Biochemist: The target is an SH3 domain-containing protein from Gammaproteobacteria: MEYKVVKDYQDAPESPIRIVKGERLQLVEESNPEGDWANWILCRGENKEGWVPKQILVIENNEVTVLEDYVANEHNLTVGEILVQEHELNGWIWSKKLGNSEELAWAPLNHLRAV

The starting nanobody is: QVQLVESGGGLVQAGDSLRLSCAASGRTLSSYAMGWFRQALGKEREFVAVIRSFLGRTYYTDSVKGRFTISRDNAKNTVYLQMNSLKPEDTAVYYCARGAGGPGSIGRYLDNYAYWGQGTQVTVSS

Folding the sequences together gives this model.
């Protein structure tokens, strides 16, 4: 499935959080359950922090245990770019830019339109 | 539940300075990003400034960079926007916002924020 960027997105992290299966992290915050980006957890480790899909975590009190290896890459997006979706989760698509790169990263659906 | 109350707006002349305050109810806000947005008449609400919780980094929209400074006082549970060298194009309702909207490392977008204040009017006359 292909999407066209209709709104810029320039919030991609410089150092996306990188986590591995079995890692334990602090749960800092849950995303707004009533927004377009529900079901993300802000996780913090010794020298890292980032948003992680709830689906790959076991949550116990103020900690999480990671269920699979994960890197929180995001695209920076300019209006007019085309993305090819691999899958959708929690208001975002794991995707690559058409004709540019094999790099997979998150892009927010509310900046996109299906084409 | 969080309530945010902006204050410090008013009518000033071009070149003047003004300091906005955003007081939050409840527990300390040190764990959250806090941002300022503004909305001029007939325009969409736009990003002005953000102060991040982790390491306290700050980011600004280009048009206010060097003139505006965001800061926070965790003891008072308050975020400030110091606005220097004001211009007529800074005229807008200014809104304070608290993070926890979801992904994004900086906080430039409305979706980065879960809670909003009622706004305070800033009018800069030429």
């Amino acid at each position: 499935m292909e999407y066209k960027v209709v709104k810029d997105y320039q919030d991609a992290p410089e150092s996306p959080i990188r986590i591995v299966k079995g890692e334990r992290l602090q749960l800092v915050e849950e995303s707004n359950p009533e927004g377009d980006w529900a079901n993300w957890i802000l996780c913090r480790g010794e020298n890292k922090e980032g948003w992680v899909p709830k689906q790959i975590l076991v949550i116990e009190n103020n900690e999480v245990t990671v269920l699979e290896d994960y890197v929180a890459n995001e695209h920076n997006l300019t209006v007019g770019e085309i993305l090819v979706q691999e899958h959708e989760l929690n208001g975002w698509i794991w995707s690559k830019k058409l004709g540019n790169s094999e790099e997979l990263a998150w892009a927010p659906l509310n900046h996109l339109r299906a084409v | 539940q969080v309530q945010l109350v902006e204050s410090g707006g008013g009518l000033v002349q071009a070149g003047d300075s003004l300091r906005l305050s955003c007081a939050a109810s409840g527990r300390t806000l040190s764990s959250y990003a806090m941002g300022w947005f503004r909305q001029a008449l007939g325009k969409e609400r736009e990003f002005v400034a953000v102060i991040r919780s982790f390491l306290g980094r700050t980011y600004y929209t280009d048009s206010v960079k060097g003139r505006f400074t965001i800061s926070r006082d965790n003891a008072k549970n308050t975020v400030y926007l110091q606005m220097n060298s004001l211009k007529p194009e800074d005229t807008a309702v200014y809104y304070c916002a608290r993070g926890a909207g979801g992904p994004g490392s900086i906080g430039r977008y409305l979706d980065n924020y879960a809670y909003w204040g009622q706004g305070t009017q800033v009018t800069v006359s030429s």

Structural biologist: All structures and binding outcomes here are computed predictions, not measurements.

Biochemist: Numbering each chain sequentially, the first mutant is G104L/Y109F, in CDR3. Gly104 grazes target Tyr9, Asp11, Trp51 and Glu74. Tyr109 rests against target Tyr9, Asp11 and His111 and hydrogen-bonds to the Gln10 backbone. Estimate whether this improves, impairs or maintains binding.

Structural biologist: It likely impairs predicted binding, and no reliable complex emerges. Leucine may crowd the loop, and phenylalanine lacks tyrosine's hydrogen-bonding hydroxyl, so either could be responsible.

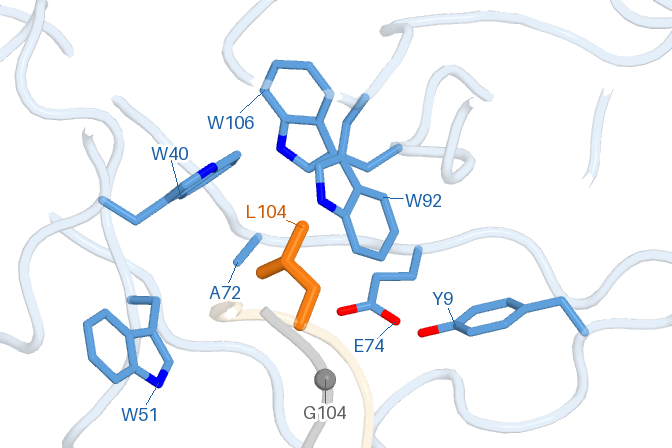
G104L near target Tyr9, Trp51 and Glu74, with the old side chain gray, the new one orange and target residues blue. Throughout, dashed lines are the polar contacts of just the one model drawn; the discussion ignores those that don't recur across predictions.

Biochemist: Ser31 in CDR1 brushes target Glu29, and Phe54 in CDR2 lies against target Glu49. Predict the consequence of S31A/F54D for engagement.

Structural biologist: Probably no change in predicted engagement, so the starting design stays. Ala31 skims target Val28 and Leu42, Asp54 finds no lasting partner, and binder Arg108 gains packing against target Gln10. The Phe54 ring seems dispensable here.

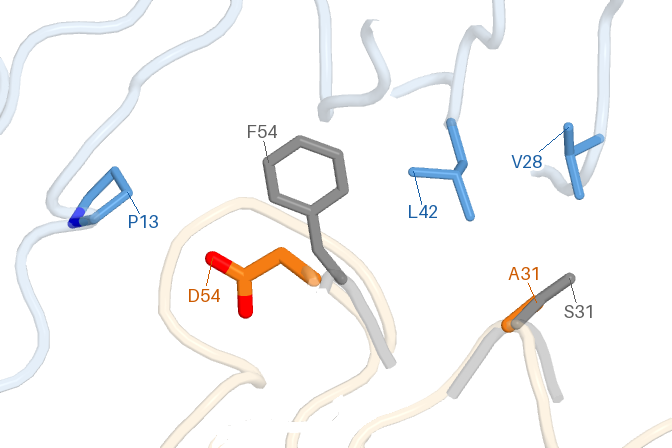
S31A/F54D with target Pro13, Val28 and Leu42, the old binder superimposed on the new pose.

Biochemist: F54Y/G101L alters that same ring and CDR3's Gly101, which lightly touches target Ser31, Asn32 and Trp37. Is it predicted to bind more tightly than the running best?

Structural biologist: No, less tightly, and its placement is uncertain. Leucine may not fit where glycine sits, though the tyrosine could also contribute.

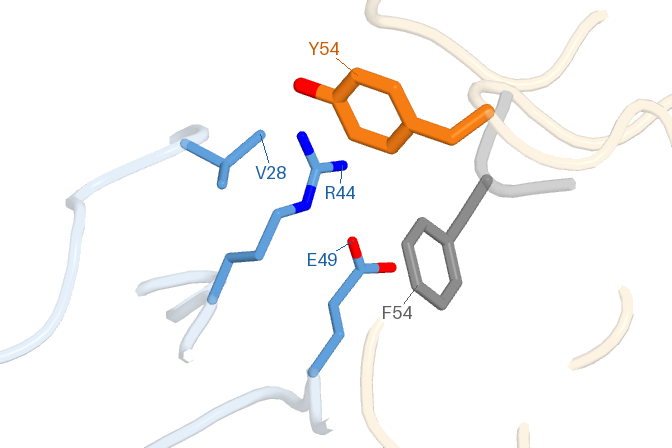
F54Y overlaid on the earlier pose, with target Val28, Arg44 and Glu49.

Biochemist: In CDR3, Ser105 hydrogen-bonds to the backbone of target Asp11 and contacts Pro13. Binder Asp111 meets target Trp37 and bonds to Asn110, but lies near the similarly charged Asp36. Is the modelled binder worse after S105I/D111G?

Structural biologist: Yes, it is predicted to bind worse, with no dependable pose. Losing both polar side chains may outweigh any relief from charge repulsion.

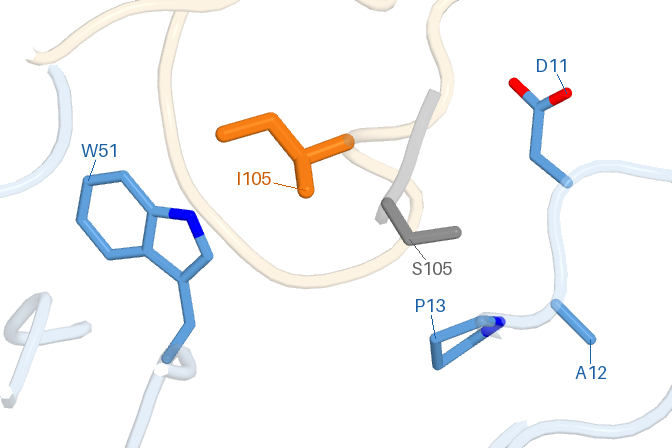
S105I with target Asp11, Ala12, Pro13 and Trp51.

Biochemist: If G101I alone replaces the glycine beside target Ser31, Asn32 and Trp37, do you expect a stronger or weaker binder?

Structural biologist: Weaker, in the prediction. The new contacts are unresolved, but this isolated change suggests the position needs glycine's small size or backbone freedom.

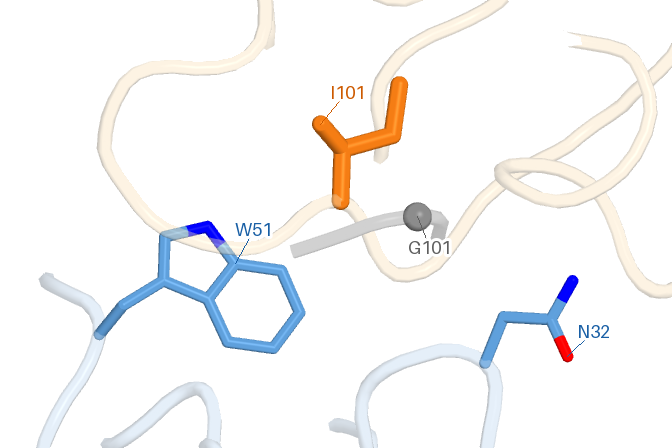
G101I with target Asn32 and Trp51.

Biochemist: In CDR3, Arg108 forms a salt bridge with target Asp11 and, like Tyr109, hydrogen-bonds to the target's Gln10 backbone. Estimate whether R108Q/Y109H improves, impairs or maintains binding.

Structural biologist: It likely impairs modelled binding, leaving no trustworthy arrangement. Glutamine cannot supply the positive charge, and histidine may fall short of tyrosine's reach.

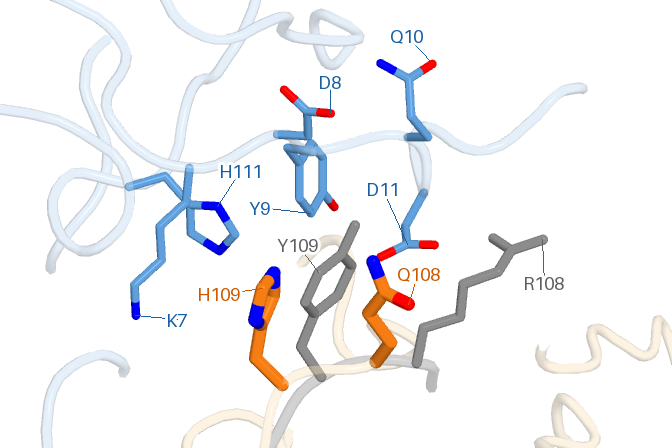
R108Q/Y109H with target Tyr9, Gln10, Asp11 and His111.

Biochemist: Predict the consequence of Y109K alone, which removes the ring lying against target Tyr9, Asp11 and His111.

Structural biologist: Probably weaker engagement, with no clear pose predicted. Although target Asp11 is acidic, a flexible positive chain apparently cannot replace tyrosine's flat surface and hydroxyl.

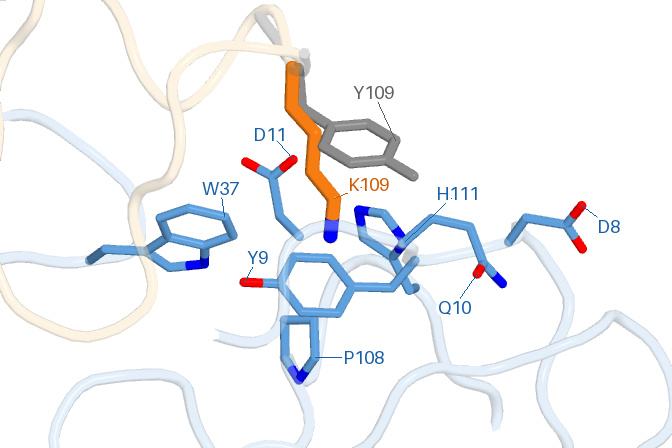
Y109K overlaid on the earlier pose, with target Tyr9, Asp11 and His111.

Biochemist: Y109Q/A114S replaces that tyrosine along with CDR3's Ala114, which just reaches target Asn32. Is this mutant expected to bind more tightly than the running best?

Structural biologist: No, less tightly, and its contacts are uncertain. Glutamine can hydrogen-bond but has no ring, which fits a preference for tyrosine, although the serine's effect is not separated.

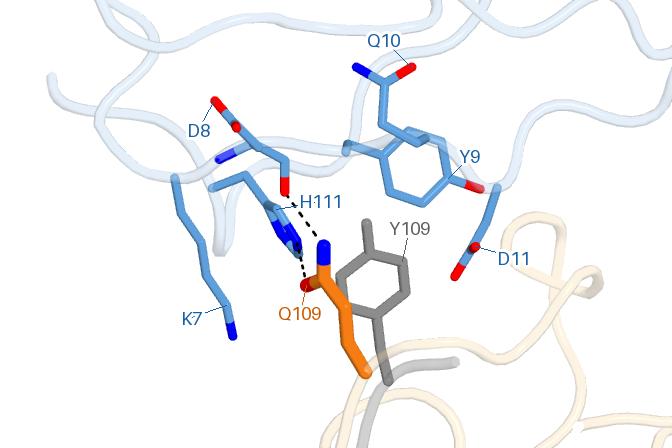
Y109Q with target Asp8, Tyr9, Gln10 and His111.

Biochemist: Ile106 in CDR3 leans on target Asp11. Is the modelled binder worse after I106G?

Structural biologist: No, it is predicted to bind better and becomes the running best. Gly106 only grazes target Asp11, and binder Gly107 loses its backbone hydrogen bond to that residue. These losses don't explain the gain; perhaps glycine lets the loop settle differently.

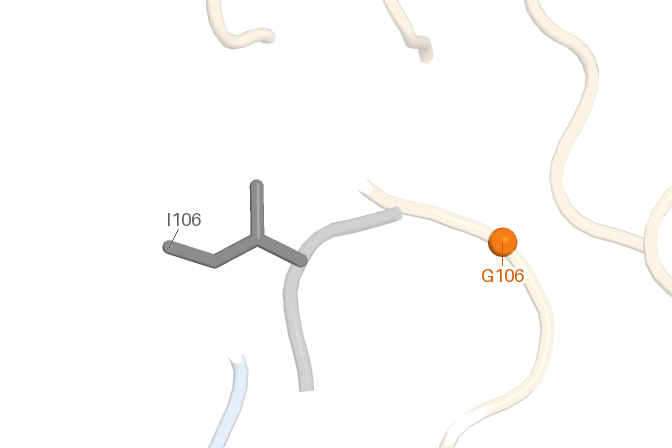
I106G, with the old binder superimposed on the new pose and no target residue close enough to draw.

Biochemist: In this design's CDR3, Pro103 nestles against target Trp40, Trp51 and Trp92, while Ser105 skims target Trp37 and Trp51. Would you expect P103L/S105L to be stronger or weaker?

Structural biologist: Weaker, with no convincing complex predicted. Proline's compact ring suits aromatic faces and restrains the backbone, so leucine may be a poor substitute. Bulk at position 105 could also hurt.

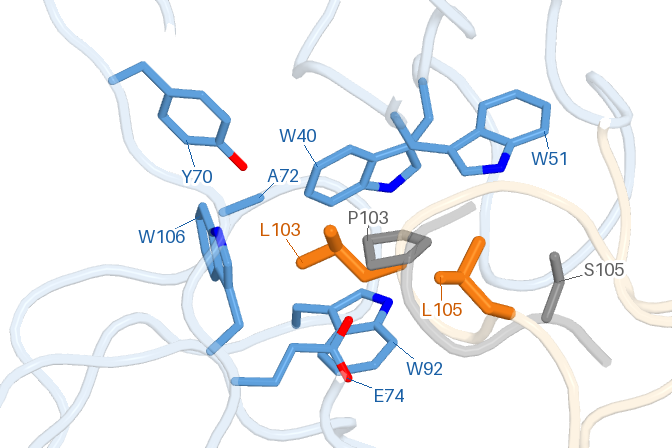
P103L/S105L with target Trp40, Trp51 and Trp92.

Biochemist: Binder Gly101 now lightly contacts target Ser31, Trp37 and Trp51. Estimate whether G101I improves, impairs or maintains binding in this background.

Structural biologist: It likely impairs predicted binding severely, and the binder has no reliable placement. Isoleucine is disfavored in both backgrounds, strengthening the inference that this part of the loop has little room.

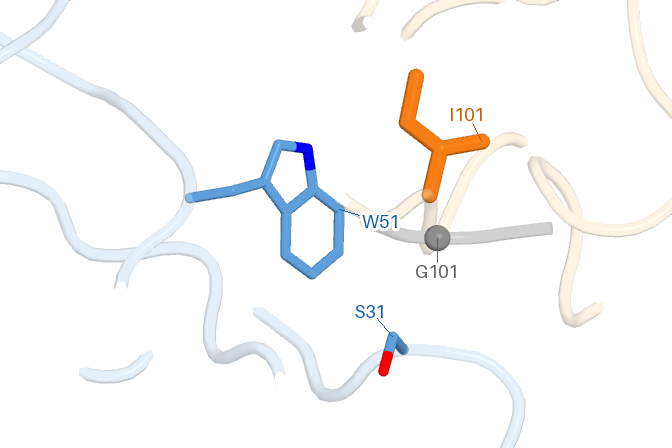
G101I with target Ser31 and Trp51.

Biochemist: Tyr109 now bonds to the backbone of target Asp8 and Gln10, still contacting Tyr9, Asp11 and His111. CDR3's Asn112 touches target Trp37 and hydrogen-bonds to Asn110. Predict the consequence of Y109V/N112G.

Structural biologist: Probably weaker engagement, and the computed pose is doubtful. Neither replacement offers a side-chain hydrogen bond, and both shrink the packing surface, so either may matter.

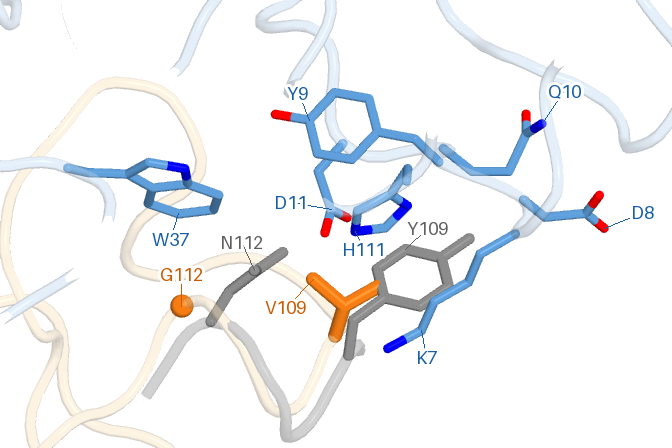
Y109V/N112G with target Asp8, Gln10, Trp37 and His111.

Biochemist: N112T alone changes that partner of target Trp37 and Asn110. Is it predicted to bind more tightly than the running best?

Structural biologist: No, less tightly, without a well-defined interface. Threonine is polar, but it is short and branches near the backbone, so it may not reach target Asn110.

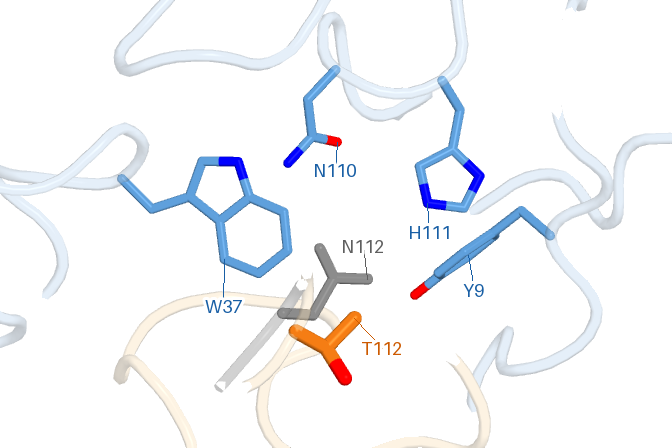
N112T with target Tyr9, Trp37, Asn110 and His111.

Biochemist: S31T/N112R replaces the same asparagine and binder Ser31, which brushes target Val28, Glu29 and Leu42. Is the modelled binder worse afterwards?

Structural biologist: No, it is predicted to bind better, and both changes carry forward. Thr31 packs against target Glu29 and hydrogen-bonds to it, while Arg112 only skims target Trp37, Trp92 and Asn110. Binder Ala100 gains contact with target Trp37, and binder Asp111 gains hydrogen bonds to Trp37 and Asn110, though binder Arg57 loses its salt bridge to target Glu14. Threonine's methyl may position its hydroxyl, or arginine may reseat CDR3; neither earns sole credit.

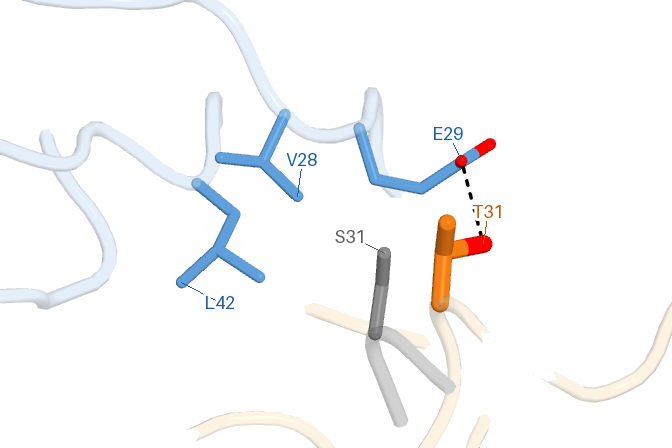
S31T with target Val28, Glu29 and Leu42.

Biochemist: In CDR3, Ala100 shares a backbone hydrogen bond with target Asn32 and touches Trp37, while Gly102 grazes target Ser31, Trp40 and Trp51. Would you expect A100Y/G102Y to be stronger or weaker?

Structural biologist: Much weaker, with no credible pose predicted. Two large rings probably cannot fit where the loop's backbone approaches the target so closely.

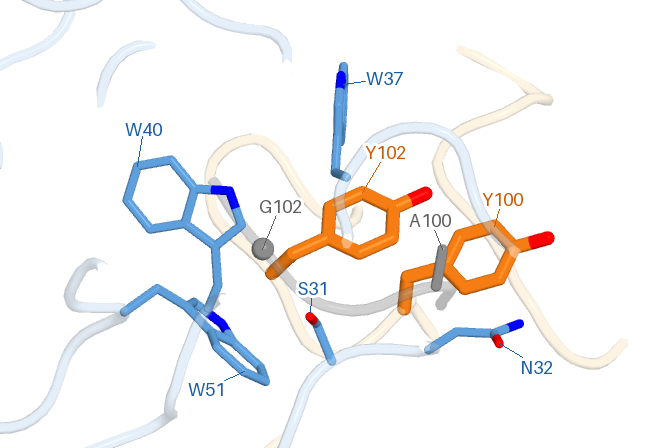
A100Y/G102Y with target Asn32, Trp37, Trp40 and Trp51.

Biochemist: Gly56 in CDR2 has no consistent target contact, and binder Ala114 now rests on target Trp37. Estimate whether G56D/A114D improves, impairs or maintains binding.

Structural biologist: It likely improves predicted binding, and both changes join the running best. Asp114 keeps the Trp37 contact and hydrogen-bonds to target Asn32, whose amide suits a carboxylate partner. Asp56 remains unengaged. Binder Arg27 gains a salt bridge to target Glu29, and Arg112 a hydrogen bond to target Asn110, while binder Tyr32 and Tyr115 lose bonds to target Glu30 and Asn32, respectively. Asp114 is the more plausible contributor, but it is not tested alone.

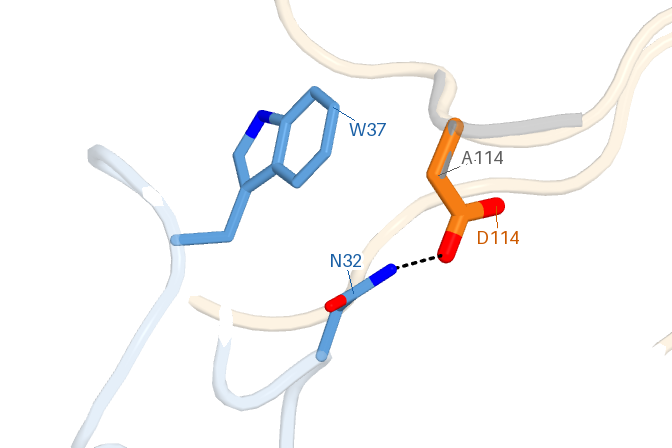
A114D with target Asn32 and Trp37.

Biochemist: Tyr32 in CDR1 lies against target Glu29 and hydrogen-bonds to it. Binder Asp111 forms a salt bridge with target Lys7 and bonds to Trp37, Asn110 and His111. Predict the consequence of Y32I/D111G.

Structural biologist: Probably far weaker engagement, by the prediction. Ile32 has no lasting contact, and Gly111 keeps only the backbone bond to target Trp37. Stripping polar interactions from two separate patches likely explains the drop.

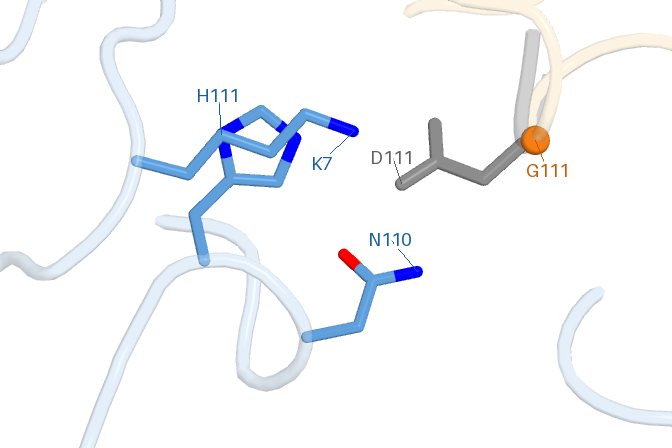
D111G with target Lys7, Asn110 and His111.

Biochemist: Ser53 in CDR2 hydrogen-bonds to target Glu49, while Gly99 in CDR3 has no regular target partner. Is S53T/G99L predicted to bind more tightly than the running best?

Structural biologist: No, far less tightly. Neither new residue holds a target contact. Binder Arg27 and Tyr32 let go of target Glu29, with Tyr32 packing instead against target Leu42 and Trp51, and binder Gly104 gains a backbone bond to target Glu74. Leucine may displace neighboring loops, although losing the serine's bond could also matter.

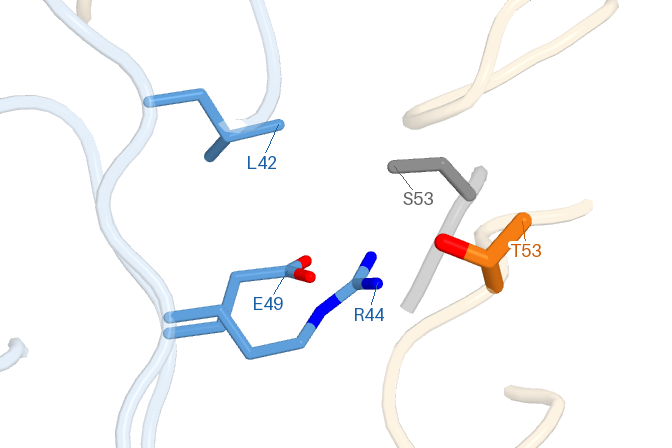
S53T with target Leu42, Arg44 and Glu49.

Biochemist: Which design is best overall?

Structural biologist: The one carrying S31T/G56D/I106G/N112R/A114D, which has a confidently modelled interface and is predicted to bind far better than the start: QVQLVESGGGLVQAGDSLRLSCAASGRTLSTYAMGWFRQALGKEREFVAVIRSFLDRTYYTDSVKGRFTISRDNAKNTVYLQMNSLKPEDTAVYYCARGAGGPGSGGRYLDRYDYWGQGTQVTVSS

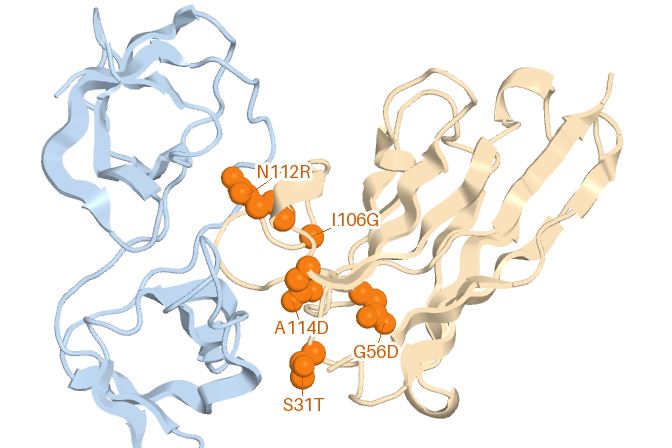
The final complex, with the target pale blue, the binder pale orange and side chains that differ from the start as orange spheres.

Biochemist: What does this target want from a binder?

Structural biologist: The predictions favor an interface led by CDR3. Positively charged Arg108 pairs with target Asp11, Tyr109 supplies a ring and hydroxyl along target Lys7 to Asp11, and compact Pro103 meets target Trp40 and Trp92. Acidic Asp111 engages target Lys7, Asn110 and His111, long, polar Arg112 reaches target Trp92 and Asn110, and Asp114 bonds to target Asn32. In the other loops, Arg27, Thr31 and Tyr32 offer charge and hydroxyls to target Glu29, and Ser53 offers a hydroxyl to target Glu49.

They also favor glycine at binder positions 101 and 106, and disfavor replacing Tyr109 or putting threonine at 112. Adding bulk at 99, 100 or 102 through 105, or removing the side chains of Tyr32, Arg108 or Asp111, also looks best avoided, though that evidence comes only from paired changes.